# Mutations at an antibody interface with a histidine phosphatase family protein

An isoleucine in a target loop, touched by both antibody chains, was the most distinctive residue of the site. The target was a histidine phosphatase family protein from Paenibacillaceae, and the binder was an antibody Fv.

Target sequence: MTIFYLVRHGEPDWGLKEERNLKGAMRDYVPLTAQGVIQAEQVLDTNSDLVNCEVIISSPYTRSLQTAAIINRGLGKPLQVEFDLHEWTPDNWQAATVNEIEELWRDYMEHGGCYPSGEIKLWESRENLLNRTSQVLKKYVNHSKVMVVCHGMVIATLMQLISEDVQLCGVYEYALNP

Starting design: VH: QVQLQESGPGLVAPSQSLSITCTVSGFSVEFYAFNWVRQPPGKGLEWLGMILFLDVTYYNSALKSRLSISKDNSKSQVFLKMNSLHTDDTARYYCARAEEKSVYYWGQGTTLTVSS VL: DIVLTQSPASLSASVGETVTITCRASGNAGKYLAWYQQKQGKSPQLLVYYTDRLFDGVPSRFSGSGSGTQYSLKINSLQPEDFGSYYCQHGSTNSWTFGGGTKLEIK

Predicted starting complex, target first:
């Protein structure tokens, strides 16, 4: 049995994204805020079982890697980057504005993450998100405990949570039976 | 259109085993969570267990030793197996697709009678 | 494991009345509490999820509320089609449970 400890990244500096008018993938390079760093520093204080993880895997996005690095500061565990742990993509990295991204999110929610018959949407489907993230988890089933630093939509979808319920630096257990 | 249809043996003798098949249409079974729920005649709903993504299973602790839930993505089917039946297992058995820890879609249910 | 206790077990009311059904949890159930309606001879149907969110197509006369260990389903202006049984349900990561049910009958 493998226990995956899914950890949402700390608070990202969305203010920097706005100030610099970042587009596409550049939006995912913003660092954590000072509060985001504090959130990451406190993870082990409230989640002591994480010290027993054999490996840490992380999304490639800065907010996720920075969170993972902060948690690992005192643990010294192997850290692997897994590209397919990236957040749900509303726009295939193409949208020009925050308002366009918000509209794509609402459209995703309205459709339950499923494409209408005969259509392809810009937003990433629920099935594609689950397929790519679950393939990553399957690579680590030879371990007993794995820390997974990733994103709100990834966690909510895997855990069947309401997306608003996934807290910054929240920790969620996902157990796979042998 | 999301549709779930249970099929099972109807009548089974005590000590035998139950196998119920839930056949689904309108979606891929691989990426959805399913629950099995039963209802004895004139009684309430009882959760039996669930199968999540990556075939992760959880069972009602009182029944765990007798239950097995699996799915076959290529056949669009979810299975419930229960061993060592006794008359208290007489109930209507529901297959259910869940989201956000609630059942969004119920099957019609299939009745199992356990009798000599 | 959380145990859910519904009250009342049976309720008689007239069309047009407002009724409230309660669900008490043995421990903090959080927000993942749902309500189902089951008409006689039919499968259950989702009414409310996440404590207070109405499922698509459910009339606005239904409302859910609660937190911690105390939850309620309220039906305003009872209609003839509202007869049946009502169940609360809690879902955790690894375990679900249903309340014992409330049978709603016409007076």
């Amino acid at each position: 049995m493998t226990i995956f400890y899914l950890v949402r990244h700390g608070e990202p500096d969305w203010g920097l994204k706005e100030e610099r008018n970042l587009k596409g993938a550049m939006r995912d390079y913003v660092p954590l805020t000072a509060q985001g760093v504090i959130q990451a520093e406190q993870v082990l204080d409230t989640n002591s079982d994480l010290v027993n993880c054999e490996v840490i895997i992380s999304s490639p996005y800065t907010r996720s890697l920075q969170t993972a690095a902060i948690i690992n500061r005192g643990l010294g565990k192997p850290l692997q980057v897994e590209f397919d742990l990236h957040e749900w993509t509303p726009d295939n990295w193409q949208a020009a504005t925050v308002n366009e991204i918000e509209e794509l999110w609402r459209d995703y929610m309205e459709h339950g993450g499923c494409y209408p018959s005969g259509e392809i949407k810009l937003w990433e489907s629920r099935e594609n998100l689950l397929n790519r993230t679950s393939q990553v988890l399957k690579k680590y089933v030879n371990h007993s405990k794995v820390m997974v630093v990733c994103h709100g939509m990834v966690i909510a979808t895997l855990m069947q949570l309401i997306s608003e319920d996934v807290q910054l630096c929240g920790v969620y257990e996902y157990a796979l039976n042998p | 259109q999301v549709q779930l249809q249970e099929s099972g043996p109807g009548l089974v003798a005590p000590s035998q085993s139950l196998s119920i098949t839930c056949t689904v249409s309108g979606f891929s079974v691989e990426f959805y969570a399913f629950n099995w729920v039963r209802q004895p005649p004139g009684k309430g709903l009882e959760w039996l267990g669930m199968i999540l993504f990556l075939d992760v299973t959880y069972y009602n602790s009182a029944l765990k030793s007798r239950l097995s839930i699996s799915k076959d993505n290529s056949k669009s089917q979810v299975f419930l197996k229960m061993n060592s039946l006794h008359t208290d297992d007489t109930a209507r058995y529901y297959c259910a697709r869940a989201e956000e820890k609630s059942v969004y879609y119920w099957g019609q249910g299939t009745t199992l009678t356990v009798s000599s | 494991d959380i145990v859910l206790t519904q009250s009342p077990a049976s309720l008689s009311a007239s069309v047009g009345e407002t009724v409230t059904i309660t669900c008490r949890a043995s421990g903090n159930a959080g927000k993942y509490l749902a309500w189902y309606q089951q008409k006689q001879g039919k499968s259950p149907q989702l009414l409310v999820y996440y404590t207070d969110r109405l499922f698509d197509g459910v009339p606005s006369r239904f409302s859910g509320s609660g937190s911690g260990t105390q939850y309620s389903l309220k039906i305003n202006s009872l209609q003839p089609e509202d007869f049946g049984s009502y169940y609360c349900q809690h879902g955790s990561t690894n375990s679900w449970t249903f309340g014992g049910g409330t049978k709603l009958e016409i007076k």

All structures and outcomes were computed, by modelling each complex and assessing its interface, and none was measured. The prefixes H: and L: mark the heavy and light chains, target residues have no prefix, and numbering is sequential along each chain. Each variant was made from, and compared with, the best design so far, called the template.

At the start, CDR-H1 lay against the target helix bearing R126 and L130, while CDR-H2 reached L158, Y174 and L176. H:E100, L:Y32 and L:Y50 surrounded the loop isoleucine, I162, and both tyrosines hydrogen-bonded to D165.

## 1. H:K101N

H:K101N in CDR-H3 scored far below the starting design. The lysine had only grazed M159, Q160 and L161, yet with asparagine the complex could not be modelled reliably. Such faint contacts did not explain so large a loss.

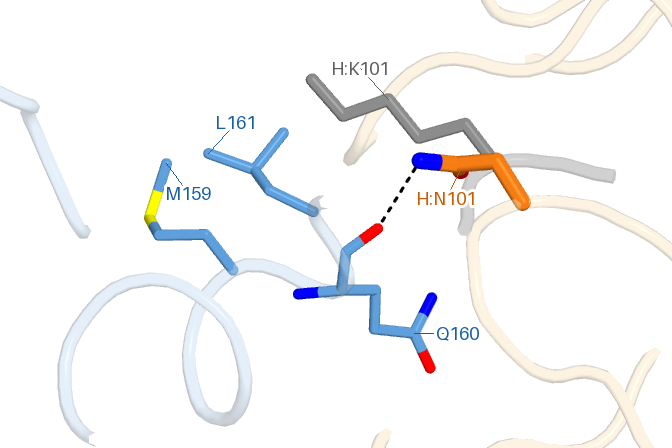
H:K101N is shown with the old side chain in gray, the new one in orange, and target residues M159, Q160 and L161 in blue. In every panel, a dashed line is a polar contact in that particular model; a bond that most other predictions lack is treated as absent in the text.

## 2. H:E100Y

Predicted binding was improved by H:E100Y in CDR-H3, and this variant became the template. The glutamate had rested against I162, whereas tyrosine covered L161 as well, although the backbone of H:A98 lost a hydrogen bond to Q160. An uncharged, largely nonpolar side chain probably suited this aliphatic patch better than a carboxylate.

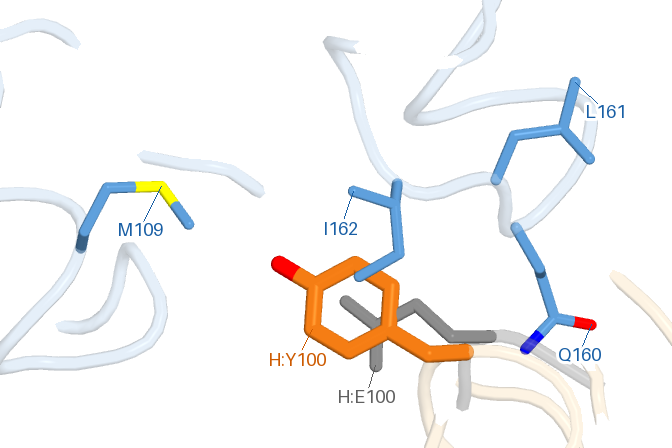
H:E100Y is shown beside target residues M109, Q160, L161 and I162.

## 3. H:A33P

H:A33P in CDR-H1 was predicted to stabilize the complex and was carried forward. Alanine had scarcely reached Q160, but proline sat against it. In CDR-H2, H:L54 gained contact with L137 and H:V56 with Y174. The proline ring may have filled a small gap while restricting the local backbone.

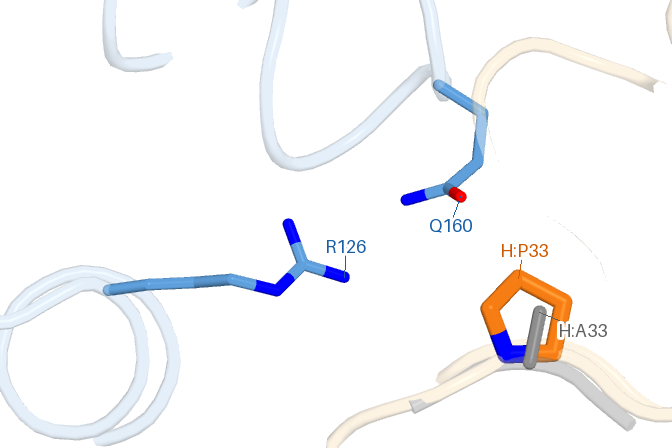
H:A33P is shown with target residues R126 and Q160.

## 4. H:V56S

With H:V56S in CDR-H2, predicted affinity decreased. Valine had lain against Y174 and L176, while serine instead hydrogen-bonded to the backbone of A175 and N177. H:L54 lost contact with L137 and K138, and L:R53 gained a salt bridge to E164. In this template, the new polar contacts apparently did not repay the lost packing.

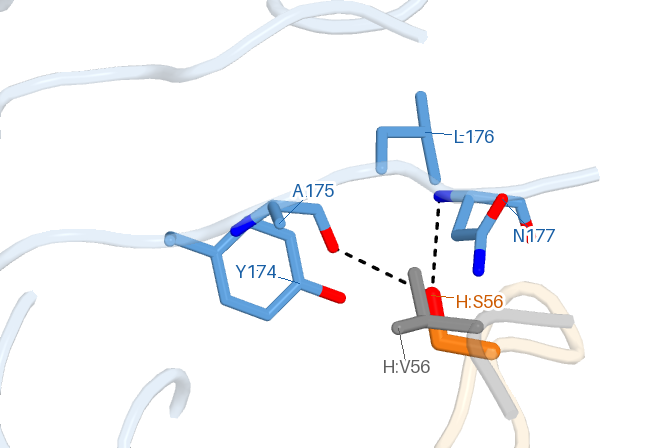
H:V56S is shown alongside target residues Y174, A175, L176 and N177.

## 5. H:Y100D and L:T93V

Combining H:Y100D with L:T93V in CDR-L3 was predicted to be severely damaging. H:Y100 had covered L161 and I162, and L:T93 had only brushed M159 and E173. The variant gave no dependable binding geometry. A carboxylate beside the nonpolar loop was a plausible cause, but neither mutation was tested alone.

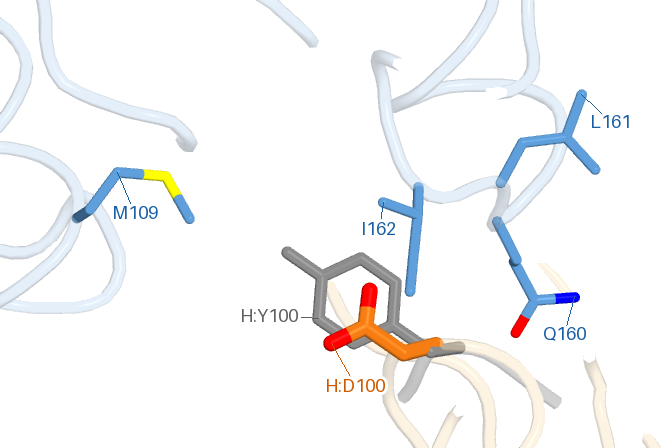
H:Y100D is shown with target residues M109, Q160, L161 and I162.

## 6. H:V56S and H:K101R

The variant carrying H:V56S and H:K101R scored above the template and replaced it. Where lysine had made only glancing contacts, arginine hydrogen-bonded to the M159 backbone and lay along L161. Serine gave up the valine's contact with Y174 but kept L176 and bonded to the backbone of A175 and N177. Its neighbour H:T57 gained hydrogen bonds to the backbone of N177 and P178.

Because H:V56S alone had scored below the same template, the gain appeared to depend on arginine, either by itself or in cooperation with serine. Its long side chain and guanidinium group are well suited to reaching a backbone carbonyl.

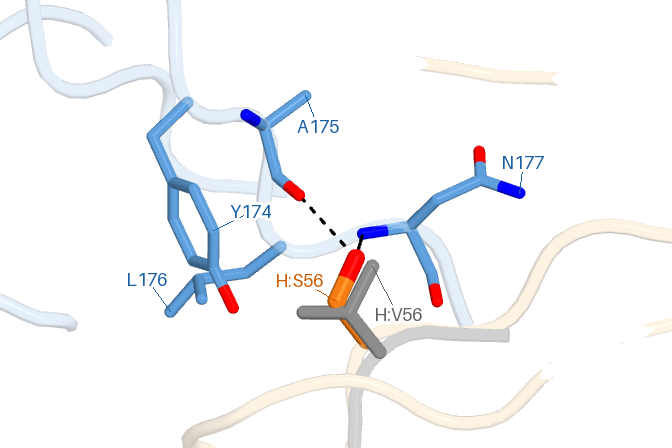
H:V56S is shown next to target residues Y174, A175, L176 and N177.

## 7. H:F53L and L:W96Y

Predicted binding was reduced by H:F53L in CDR-H2 together with L:W96Y in CDR-L3. Leucine kept the phenylalanine's contacts with L130 and L158 and its backbone hydrogen bond to Y174. Neither residue at L:96 engaged the target consistently. H:L54 gained contact with S134, but H:S56 and H:T57 lost hydrogen bonds to N177. This loosening may have mattered, although the pair alone could not show which mutation caused it.

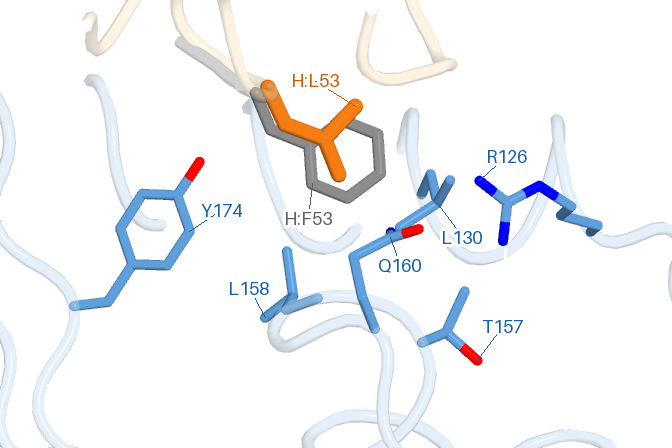
H:F53L is shown among target residues including L130, L158 and Y174.

## 8. H:Y32R and H:L52V

H:Y32R in CDR-H1, paired with H:L52V in CDR-H2, was predicted to destabilize the complex greatly. Like tyrosine, arginine leaned on R126, and it added a hydrogen bond to the G112 backbone, but it also brought two positive charges together. Valine met Y174 more fully than leucine had.

Several contacts formed elsewhere, including H:F27 with C114, while H:F31 lost its backbone bond to R126 and H:S56 lost its hold on A175 and L176. Charge repulsion was a reasonable explanation, but the effects of the two mutations were not separated.

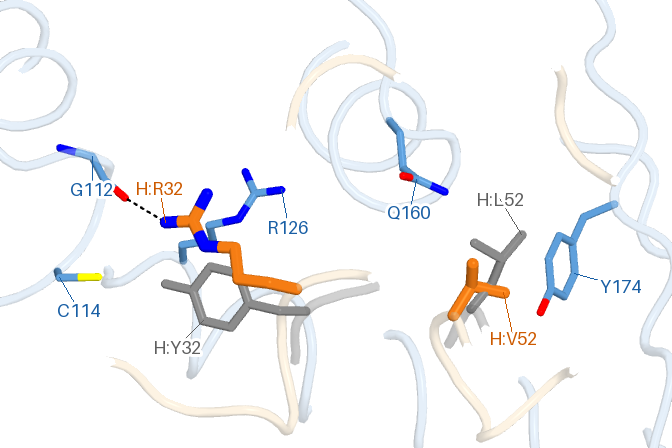
H:Y32R and H:L52V are shown with target residues G112, C114, R126, Q160 and Y174.

## 9. H:Y100V

H:Y100V left predicted binding essentially unchanged, and the template kept tyrosine. Valine retained the contact with I162 but not that with L161. An aromatic ring therefore seemed dispensable, and a nonpolar surface against I162 appeared sufficient in this template.

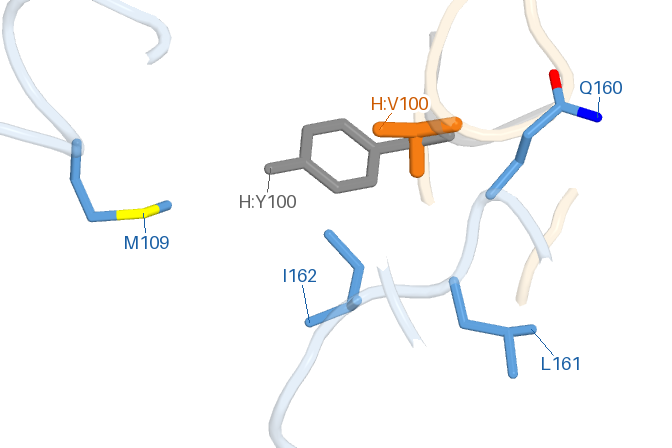
H:Y100V is shown near target residues M109, Q160, L161 and I162.

## 10. H:F53H

Predicted affinity decreased with H:F53H. Histidine still touched L130 and L158 and formed a hydrogen bond to S134, but the backbone bond to Y174 disappeared. H:L54 shifted from L137 and K138 toward S134 and Y174, and H:S56 lost L176, while L:R53 gained a salt bridge to E164. The smaller, more polar ring was probably a poorer match for the two target leucines.

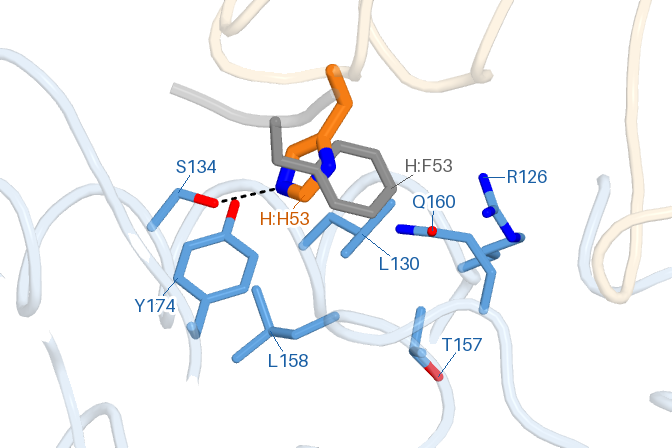
H:F53H is shown among target residues including L130, S134, L158 and Y174.

## 11. H:F53L

On its own, H:F53L scored below the template, so a loss did not require L:W96Y. Leucine again preserved the direct contacts with L130, L158 and Y174, and H:L54 gained S134. However, H:S56 parted from L176 and H:T57 lost hydrogen bonds to N177. The bulk of phenylalanine may have helped to position the rest of CDR-H2.

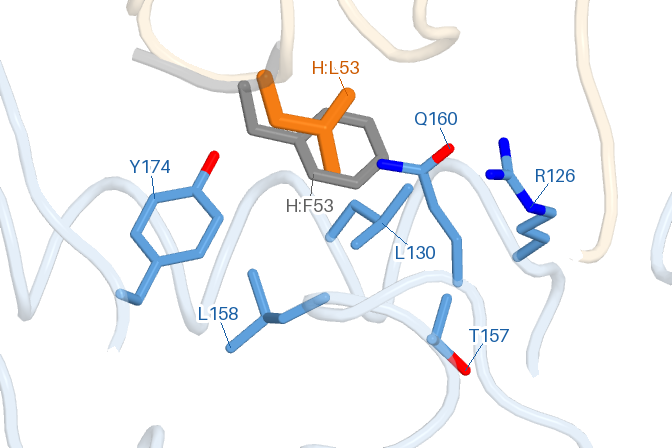
H:F53L is shown with target residues R126, L130, T157, L158, Q160 and Y174.

## 12. H:L54G

H:L54G in CDR-H2 sharply reduced predicted binding. Leucine had nestled among L137, K138 and L176, whereas glycine made only marginal contact with Y174 and L176. H:F53 gained S134, but H:S56 and H:T57 each lost a hydrogen bond to N177, and H:S56 also left L176. Removing the side chain probably uncovered a hydrophobic patch and may have loosened the loop.

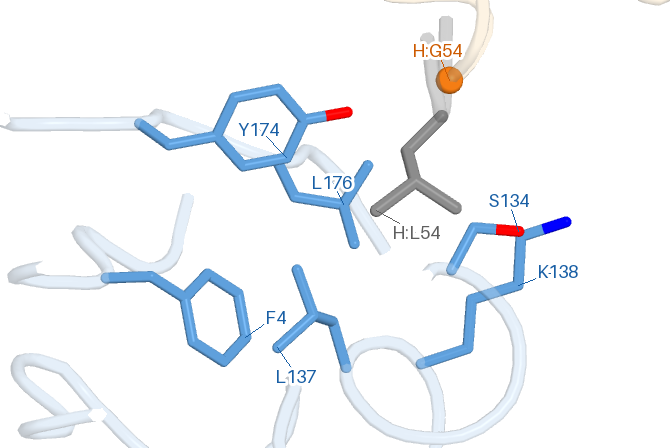
H:L54G is shown with target residues F4, S134, L137, K138, Y174 and L176.

## 13. H:P33A

The reversion H:P33A scored far below the template. Close contact with Q160 dwindled to a light touch, H:L54 exchanged L137 and K138 for S134, and H:S56 lost L176. Together with variant 3, this suggested that proline both contacted Q160 and supported the seating of CDR-H2.

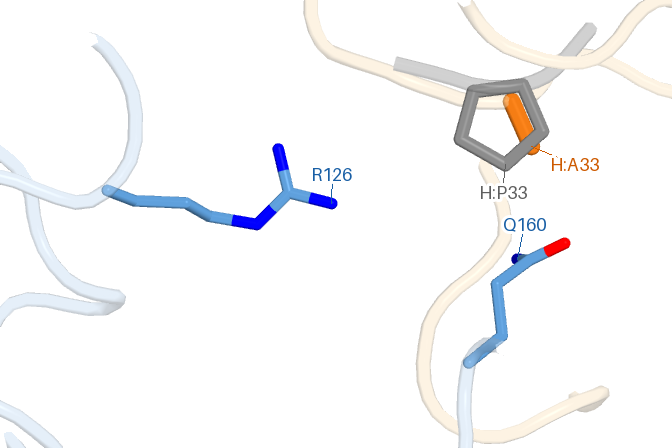
H:P33A is shown beside target residues R126 and Q160.

## 14. H:L54A

H:L54A was predicted to be highly damaging. Alanine only skimmed Y174 and L176, in place of the leucine's contacts with L137, K138 and L176. H:F53 lost its backbone bond to Y174, and H:S56 lost L176 and N177. Since alanine is less flexible than glycine, missing nonpolar bulk was the likelier common cause of both losses at this position.

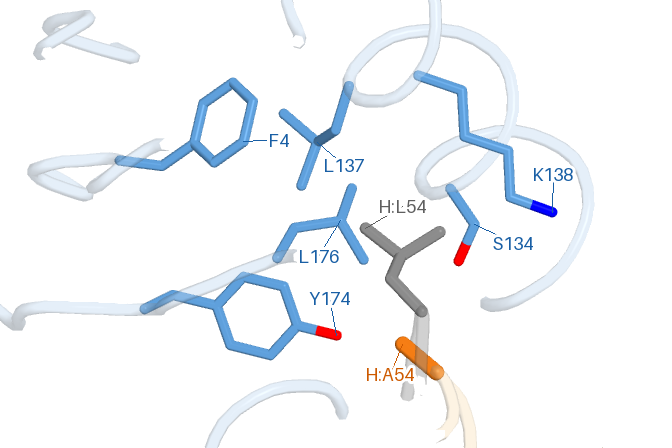
H:L54A is shown among target residues including L137, K138, Y174 and L176.

## 15. H:F53L and H:S56T

Predicted affinity decreased when H:F53L was combined with H:S56T. Leucine kept the direct contacts at H:53, and threonine kept the serine's bond to the A175 backbone but not its contacts with L176 and N177. H:T57 lost hydrogen bonds to N177 and P178. Threonine thus did not rescue H:F53L, and its own effect remained unresolved.

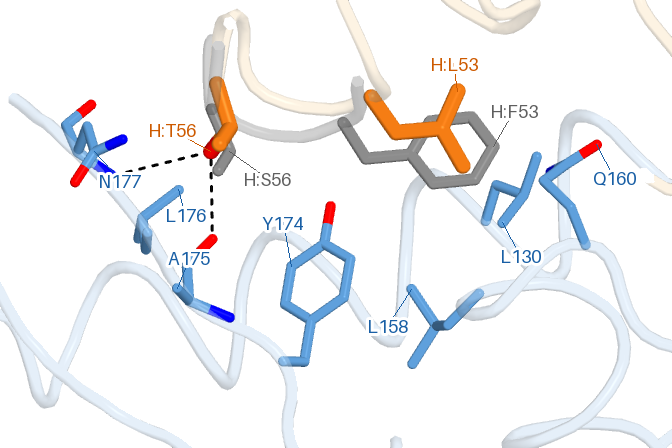
H:F53L and H:S56T are shown with target residues including L130, L158, A175, L176 and N177.

## 16. L:Y49W

The framework mutation L:Y49W was predicted to be tolerated, scoring about level with the template, and was not retained. Tryptophan settled against I162, which tyrosine had hardly reached, but L:R53 lost its contact with that residue. One contact may simply have replaced the other.

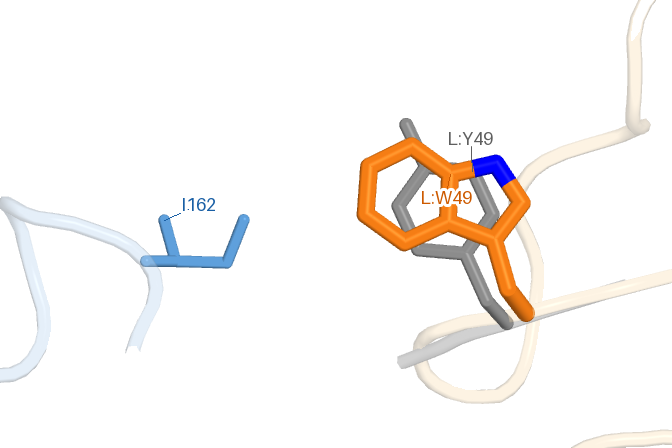
L:Y49W is shown with target residue I162.

## 17. L:Y50G

L:Y50G in CDR-L2 caused a large decrease in predicted affinity. Tyrosine had lain against I162 and D165 and hydrogen-bonded to the latter, whereas glycine kept only a trace of contact with I162. L:K31 gained a salt bridge to D165, but CDR-H2 lost contacts with L137, Y174 and A175. The tyrosine probably suited this spot by offering a ring to the isoleucine and a hydroxyl to the aspartate.

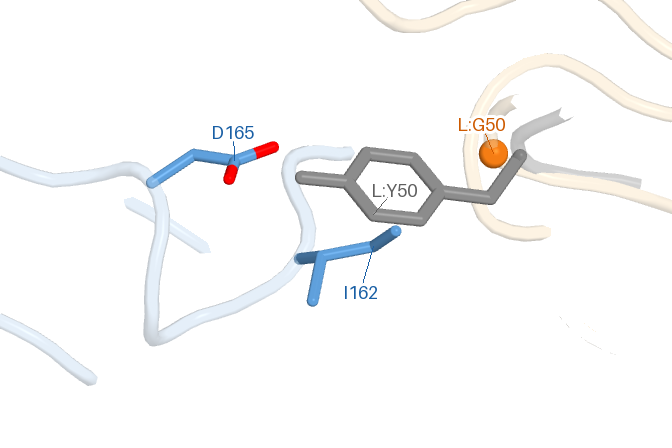
L:Y50G is shown with target residues I162 and D165.

## The final design and what the predictions favored

Variant 6 was the best design overall. It carried H:A33P, H:V56S, H:E100Y and H:K101R, scored far above the starting design, and had a confidently predicted interface.

Final design: VH: QVQLQESGPGLVAPSQSLSITCTVSGFSVEFYPFNWVRQPPGKGLEWLGMILFLDSTYYNSALKSRLSISKDNSKSQVFLKMNSLHTDDTARYYCARAEYRSVYYWGQGTTLTVSS VL: DIVLTQSPASLSASVGETVTITCRASGNAGKYLAWYQQKQGKSPQLLVYYTDRLFDGVPSRFSGSGSGTQYSLKINSLQPEDFGSYYCQHGSTNSWTFGGGTKLEIK

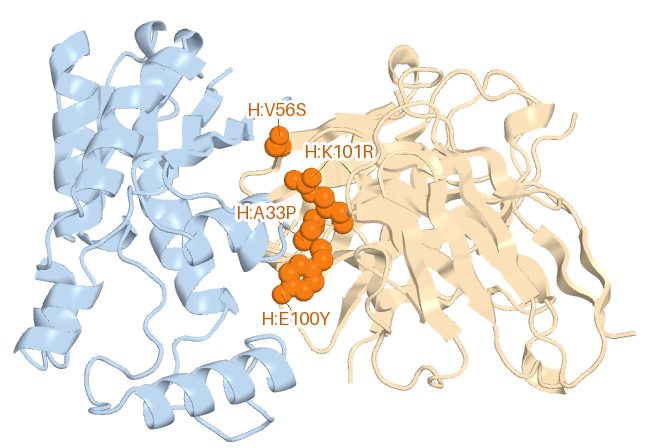
The whole final complex is shown with the target in pale blue, the binder in pale orange, and side chains that differ from the start as orange spheres.

In CDR-H2, the predictions favored substantial hydrophobic side chains: phenylalanine at H:53 against L130 and L158, and leucine at H:54 against L137, K138 and L176. Proline at H:33 was preferred opposite Q160 and appeared to support that arrangement. Serine at H:56 joined H:T57 in bonding to the target's C-terminal backbone, but was favored only alongside arginine at H:101, which reached the M159 backbone.

Around I162, the predictions favored an uncharged side chain with nonpolar surface at H:100, either tyrosine or valine, and a tyrosine at L:50 that also bonded to D165. H:F31 on the R126 helix and L:Y32 at I162 and D165 contributed contacts in both the starting and final models, but were never mutated.

The predictions disfavored smaller side chains at H:33, H:53, H:54 and L:50, asparagine at H:101, and negative charge at H:100. Positive charge at H:32, beside R126, also looked unfavorable, although that evidence came from a double mutation. New hydrogen bonds or salt bridges generally did not restore predicted binding when hydrophobic packing had been lost.